# Antibody variants against an Ig-like domain of neural cell adhesion molecule L1-like protein

The antibody Fv covered several strands and neighbouring loops on an Ig-like C2-type domain of human neural cell adhesion molecule L1-like protein. This surface combined hydrophobic side chains, accessible strand backbone and a glutamate-rich loop.

Target sequence: PSVPKFPKEKIDPLEVEEGDPIVLPCNPPKGLPPLHIYWMNIELEHIEQDERVYMSQKGDLYFANVEEKDSRNDYCCFAAFPRLRTIVQKMPMKLT

Starting Fv: VH: QVQLQESGPGLVKPSETLSLTCTVSGFFIGLNIWHWVRQAPGKGLEWLGVIWSAERTSYNTPFTSRLTISVDTSKNQFSLKLSSVTAADTAVYYCARQDGSYFDHWGQGTLVTVSS VL: EIVLTQSPDFQSVTPKEKVTITCRASQSVNKYLHWYQQKPDQSPKLLIKHATTLESGIPSRFSGSGSGTDFTLTINSLEAEDAATYYCQQGRKLPVTFGQGTKLEIK

All structures and effects on binding were computed rather than measured. Residues were numbered sequentially along each chain, with the antibody's labelled heavy or light.

Initially, heavy CDR1 lay against target Val3 and the Arg85–Ile87 strand, while heavy CDR2 met target Ile42, Leu44 and Gln89. The light chain faced the target loop from Leu44 to Glu48. Each variant was compared with the parent sequence, meaning the best design up to that point.

## 1. Heavy Gly100→Ser

With heavy Gly100→Ser, the antibody ended up binding better in the prediction. This CDR3 glycine had only grazed target Tyr38 and His46, whereas serine hydrogen-bonded to both through its backbone. Heavy Asp99 also gained a hydrogen bond to target Tyr38, although some contacts with target Leu44 and His46 were lost elsewhere. The less flexible serine may have steadied the loop, and it was carried forward.

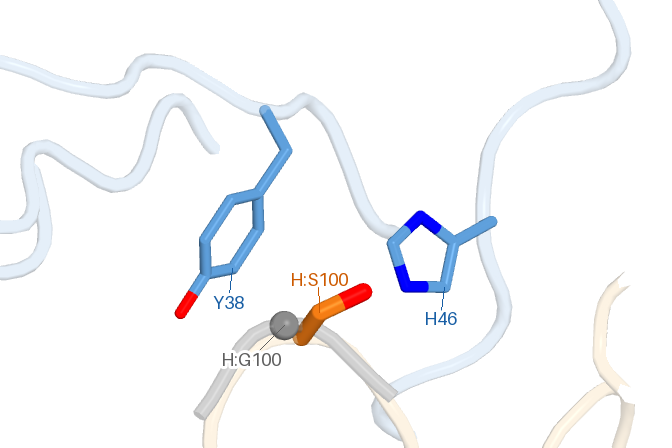
Heavy Gly100→Ser beside target Tyr38 and His46, with the old residue gray, the new one orange and the target's residues blue. Each close-up shows one of several predicted models, with close polar atoms joined by dashes; only those that persist from model to model count as bonds in the text.

## 2. Heavy Val50→Thr

In our computational screen, heavy Val50→Thr was predicted to leave binding essentially unchanged. Valine in CDR2 had rested against target Leu44, which the similarly sized but more polar threonine scarcely reached. That particular contact appeared to contribute little, and valine was retained.

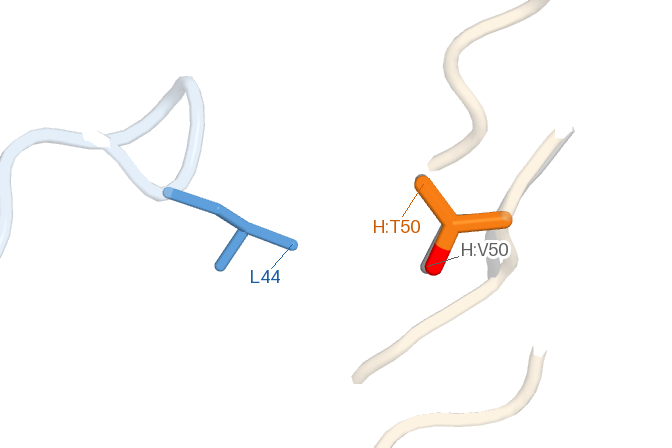
Heavy Val50→Thr beside target Leu44.

## 3. Heavy Leu31→Phe/Asp99→Leu

With heavy Leu31→Phe/Asp99→Leu introduced, predicted affinity fell sharply. In the parent sequence, heavy Leu31 touched target Val3, Thr86 and Val88 and shared a backbone hydrogen bond with Ile87, while heavy Asp99 bonded to target Tyr38. The variant could not be placed reliably. Crowding by phenylalanine or loss of the aspartate's bond could have been responsible, but the two were not separated.

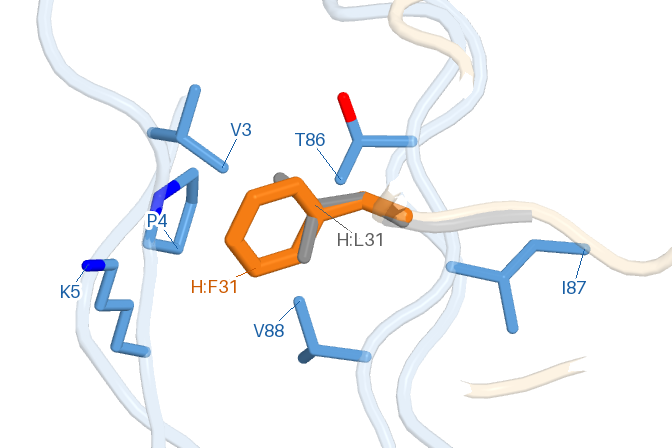
Heavy Leu31→Phe among target residues including Val3, Thr86, Ile87 and Val88.

## 4. Heavy Ser53→Glu

When heavy Ser53→Glu was introduced, modelled binding stayed about the same. The CDR2 serine had hydrogen-bonded to target Gln89, and the longer glutamate lay against that residue instead. The exchange appeared roughly even and was not adopted from this variant.

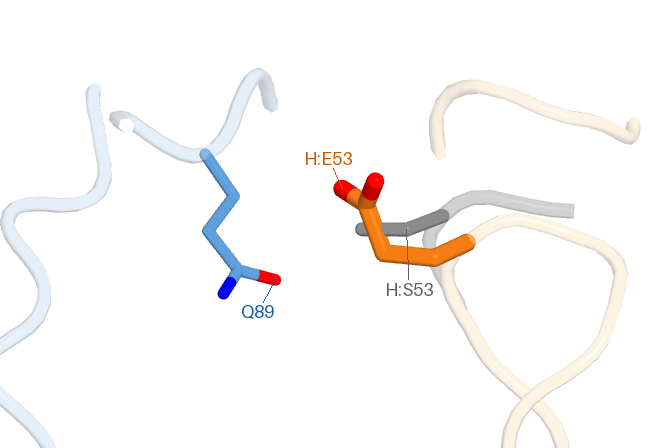
Heavy Ser53→Glu beside target Gln89.

## 5. Heavy Asn32→Ser

When tested computationally, heavy Asn32→Ser came out far behind the parent sequence. The CDR1 asparagine had hydrogen-bonded to the backbone of target Arg85. Serine is also polar but may have been too short to reach it, although no dependable structure was available to confirm this.

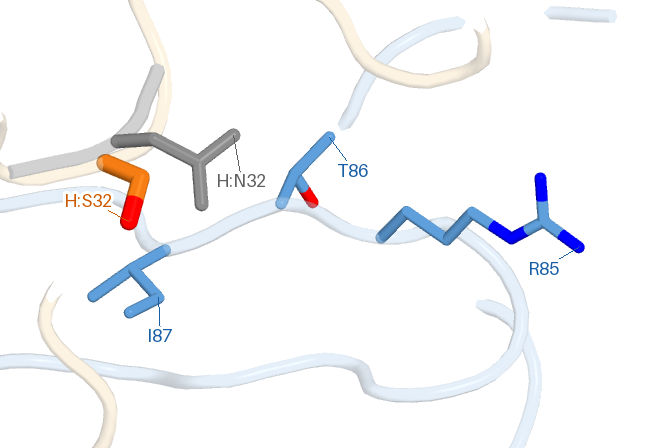
Heavy Asn32→Ser laid onto the parent's pose, near target Arg85, Thr86 and Ile87.

## 6. Light Arg92→Tyr/Lys93→Tyr

The antibody bearing light Arg92→Tyr/Lys93→Tyr was predicted to bind far worse than the parent sequence. In CDR3, light Arg92 had formed salt bridges with target Glu45 and Glu48, and light Lys93 had leaned on target Glu45. The variant's position on the target was uncertain. Removing two positive charges opposite an acidic loop was a plausible cause, as was adding two bulky rings.

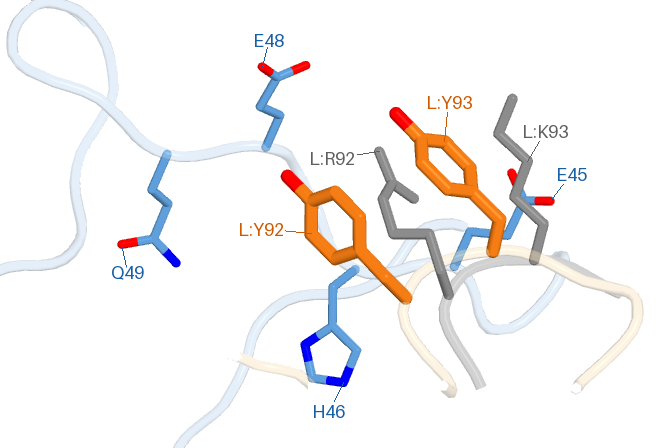
Light Arg92→Tyr/Lys93→Tyr near target Glu45, His46, Glu48 and Gln49.

## 7. Heavy Trp52→Leu

As for heavy Trp52→Leu, the antibody ended up with weaker predicted binding. The CDR2 tryptophan had covered target Ile42 and Leu44 and hydrogen-bonded to Gln89, whereas leucine touched only target Phe78. Hydrophobic character alone seemed insufficient, since leucine lacks both the breadth of the indole ring and its hydrogen-bond donor.

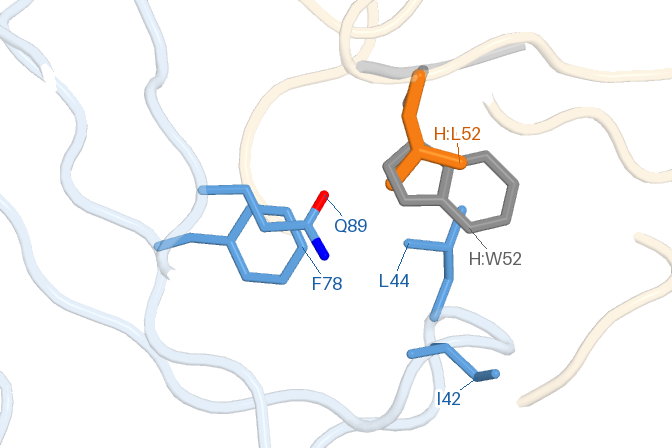
Heavy Trp52→Leu among target Ile42, Leu44, Phe78 and Gln89.

## 8. Heavy Phe28→Ser/light Tyr32→Thr

In the screen, heavy Phe28→Ser/light Tyr32→Thr was predicted to weaken binding greatly. Both CDR1 loops lost an aromatic ring: heavy Phe28 had contacted target Val3 and Thr86, and light Tyr32 had contacted target His46. No trustworthy complex emerged. The small polar replacements probably offered less packing surface, but this variant alone could not show which mattered.

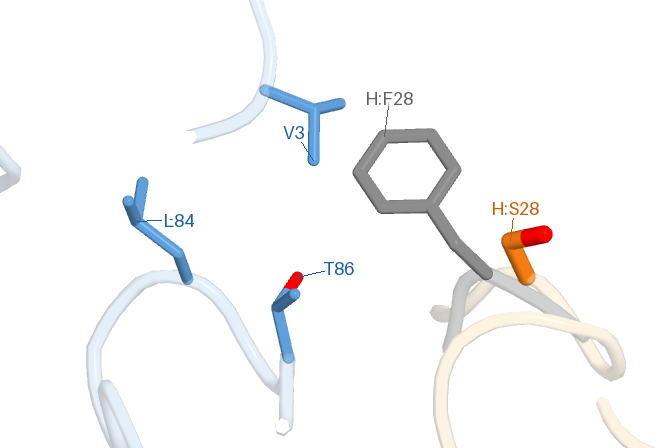
Heavy Phe28→Ser near target Val3, Leu84 and Thr86.

## 9. Heavy Trp52→Phe/light Arg92→Tyr

With heavy Trp52→Phe/light Arg92→Tyr in place, computed affinity dropped steeply. Phenylalanine could not supply the tryptophan's hydrogen bond to target Gln89, nor tyrosine the arginine's salt bridges to target Glu45 and Glu48. Either loss may have contributed, but the binding geometry remained unresolved and neither substitution was examined alone.

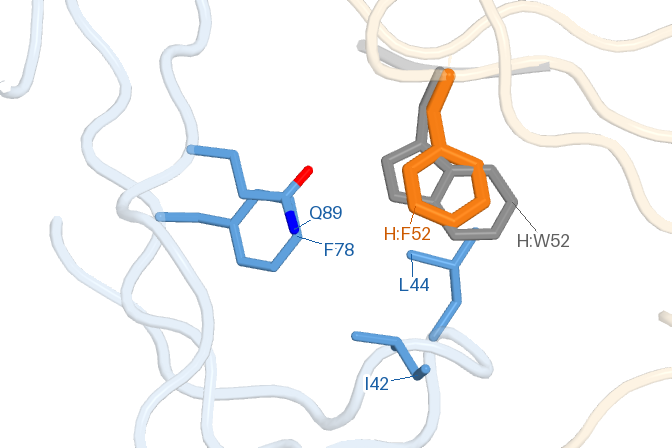
Heavy Trp52→Phe among target Ile42, Leu44, Phe78 and Gln89.

## 10. Heavy Trp52→Val

When heavy Trp52→Val was introduced, modelled binding weakened. Valine touched target Leu44 and Phe78 but gave up the tryptophan's contacts with Ile42 and Gln89. Heavy Arg56 formed new hydrogen bonds to those two residues, while other contacts disappeared, including the bond from heavy Ser53 to target Gln89. As with leucine, a smaller aliphatic side chain seemed a poor substitute for the indole.

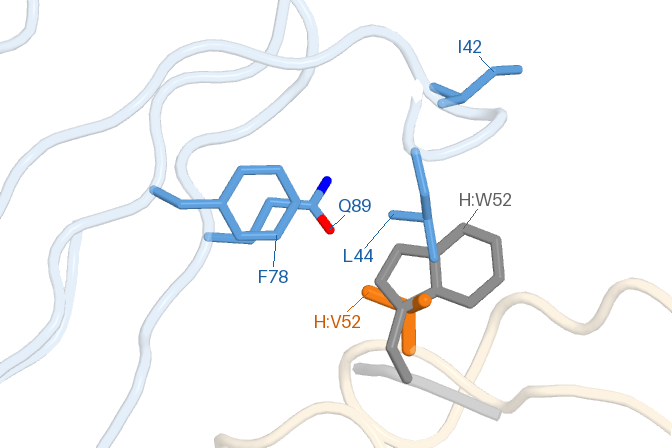
Heavy Trp52→Val among target Ile42, Leu44, Phe78 and Gln89.

## 11. Heavy Leu31→Ala

On computational testing, heavy Leu31→Ala came out ahead of the parent sequence. Leucine had contacted target Val3, Thr86 and Val88 and bonded backbone to backbone with Ile87, whereas alanine merely brushed that strand. The adjacent heavy Asn32, however, now bonded to the backbone of target Ile87 through both its side chain and its backbone. Removing bulk may have let CDR1 settle more favorably, and alanine was carried forward.

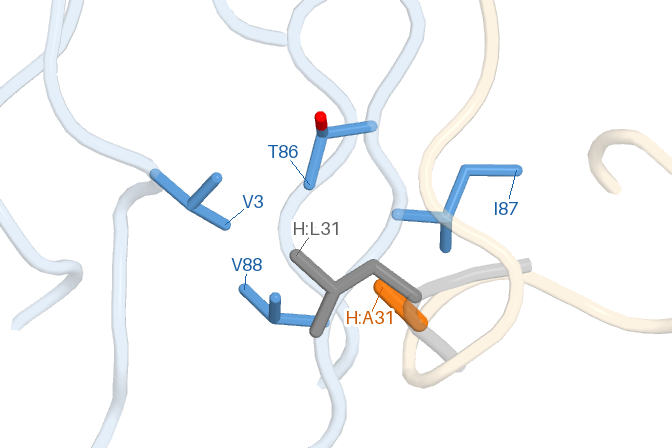
Heavy Leu31→Ala near target Val3, Thr86, Ile87 and Val88.

## 12. Heavy Arg56→Ser/light Lys93→Ser

The antibody bearing heavy Arg56→Ser/light Lys93→Ser was expected to hold the target less well than the parent sequence. Heavy Arg56 in CDR2 had rested on target Ile42, and its replacement found no lasting partner. Light Ser93 contacted target Glu45, which the lysine had only skimmed in this parent. Heavy Asn32 also lost its backbone-to-backbone bond with target Ile87. Reduced reach or positive charge could have explained the decline, with neither substitution singled out.

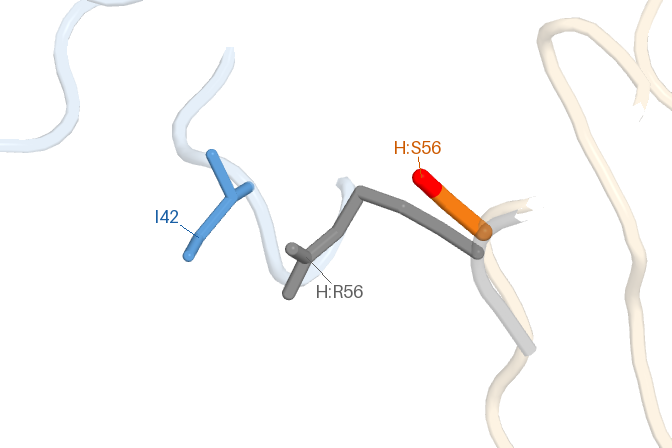
Heavy Arg56→Ser beside target Ile42.

## 13. Heavy Phe28→Val

With heavy Phe28→Val, predicted binding ended up about as good as before. In this parent the phenylalanine lay only loosely against target Val3 and Arg85, while valine packed against target Val3 and Thr86. Hydrogen bonding to the backbone of target Ile87 shifted from heavy Asn32 to heavy Ala31. These gains and losses may have cancelled, and phenylalanine stayed.

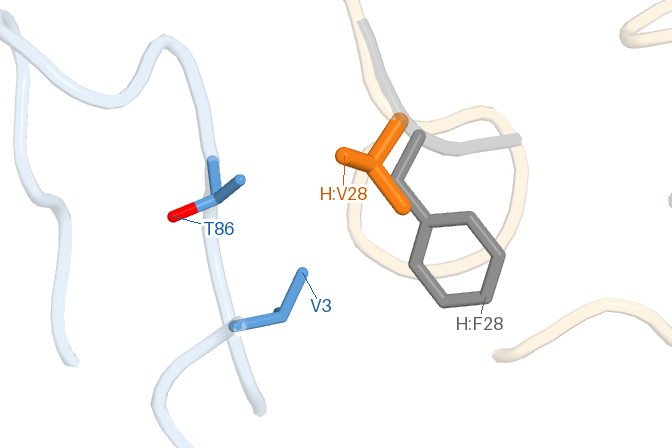
Heavy Phe28→Val near target Val3 and Thr86.

## 14. Heavy Asn32→Lys

Our screen predicted that heavy Asn32→Lys would weaken binding severely. Asparagine had bonded to the backbone of target Arg85 and Ile87 and touched Thr86, and the lysine variant had no well-defined placement. Since both shorter serine and longer, charged lysine fared badly, the site probably depended on the amide's particular reach and hydrogen-bonding pattern.

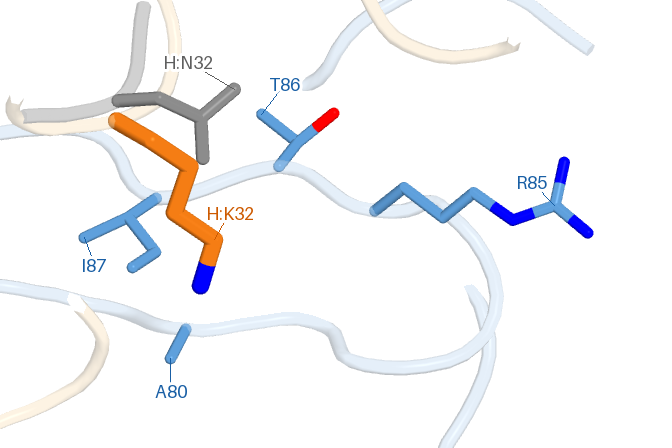
Heavy Asn32→Lys laid onto the parent's pose, near target Ala80, Arg85, Thr86 and Ile87.

## 15. Light Tyr32→Thr

With light Tyr32→Thr introduced alone, predicted affinity fell far below that of the parent sequence. The tyrosine had lain against target His46, a contact the short threonine probably could not reproduce, though the modelled complex was too uncertain to tell. This substitution could therefore have accounted for the decline in variant 8, leaving the effect of heavy Phe28→Ser unknown.

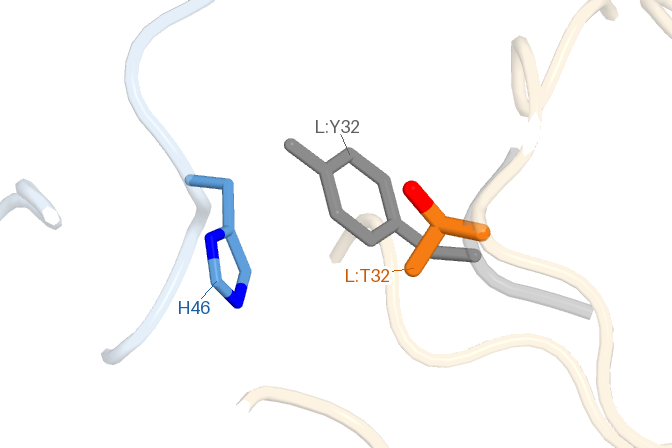
Light Tyr32→Thr beside target His46.

## 16. Light Asn30→Ser

When light Asn30→Ser was introduced, computed binding held about steady. The CDR1 asparagine had hydrogen-bonded to target Glu48, which serine hardly contacted. Light Arg92 gained a bond to the backbone of target His46, possibly offsetting the loss. The parent sequence was kept.

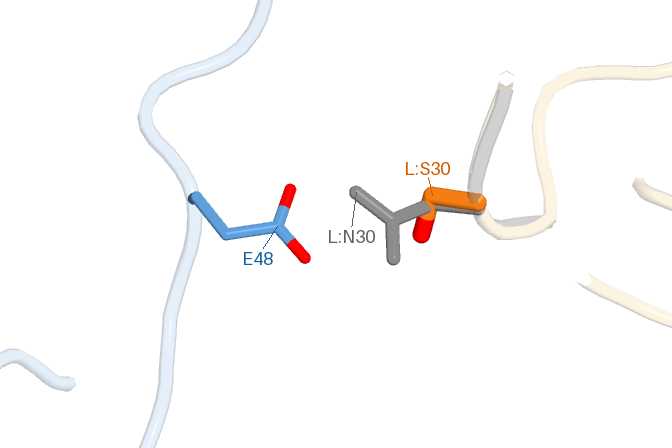
Light Asn30→Ser beside target Glu48.

## 17. Heavy Ile33→Leu/Ser53→Glu

When tested, heavy Ile33→Leu/Ser53→Glu came out ahead of the parent sequence in predicted binding. Leucine in CDR1 kept the isoleucine's contacts with target Leu44 and Phe78 and also reached Ile87. Where serine had hydrogen-bonded to target Gln89, glutamate lay against that residue, bonded to its backbone and formed a salt bridge with target Lys8. Light Leu94 also regained contact with target Leu44.

Fuller hydrophobic packing and the new charge pair may have acted together. Glutamate alone had been neutral in an earlier parent, but leucine was never tested separately, so neither could take sole credit. Both were carried forward.

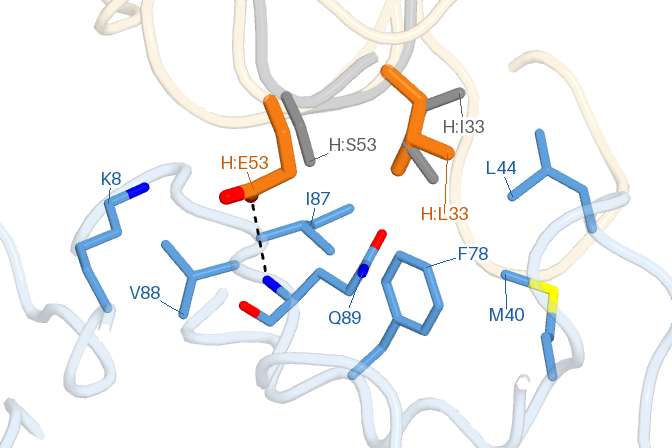
Heavy Ile33→Leu/Ser53→Glu among target residues including Lys8, Leu44, Phe78, Ile87 and Gln89.

## Final design and target preferences

The best design combined heavy Leu31→Ala/Ile33→Leu/Ser53→Glu/Gly100→Ser with an unchanged light chain. It was predicted to bind far better than the starting Fv, and its interface was modelled with moderate confidence.

Final Fv: VH: QVQLQESGPGLVKPSETLSLTCTVSGFFIGANLWHWVRQAPGKGLEWLGVIWEAERTSYNTPFTSRLTISVDTSKNQFSLKLSSVTAADTAVYYCARQDSSYFDHWGQGTLVTVSS VL: EIVLTQSPDFQSVTPKEKVTITCRASQSVNKYLHWYQQKPDQSPKLLIKHATTLESGIPSRFSGSGSGTDFTLTINSLEAEDAATYYCQQGRKLPVTFGQGTKLEIK

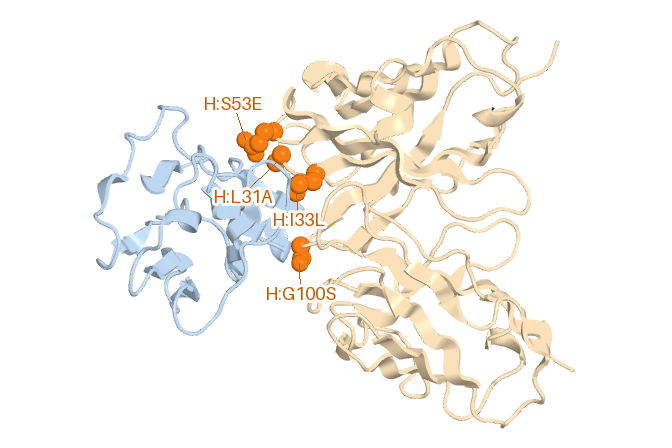
The final complex, with the target pale blue, the antibody pale orange and the side chains that differ from the start as orange spheres.

Along the target's Arg85–Ile87 strand, the predictions favored asparagine at heavy 32 for bonding to the backbone, next to a small alanine at heavy 31. Over target Ile42, Leu44 and Phe78, they favored the broad tryptophan at heavy 52, together with leucine at heavy 33 paired with a glutamate at heavy 53 that reached target Lys8. Around target Tyr38 and His46, they preferred serine to glycine at heavy 100 and an aromatic tyrosine at light 32. Paired substitutions also suggested keeping long basic side chains at heavy 56 and at light 92 and 93, the last two facing the acidic loop.

Conservative or hydrophobic replacements were tolerated at heavy 28, heavy 50 and light 30 without predicted gain. The predictions argued against replacing heavy Asn32, shrinking heavy Trp52 or light Tyr32, and exchanging the positive charges opposite target Glu45 and Glu48 for aromatic rings.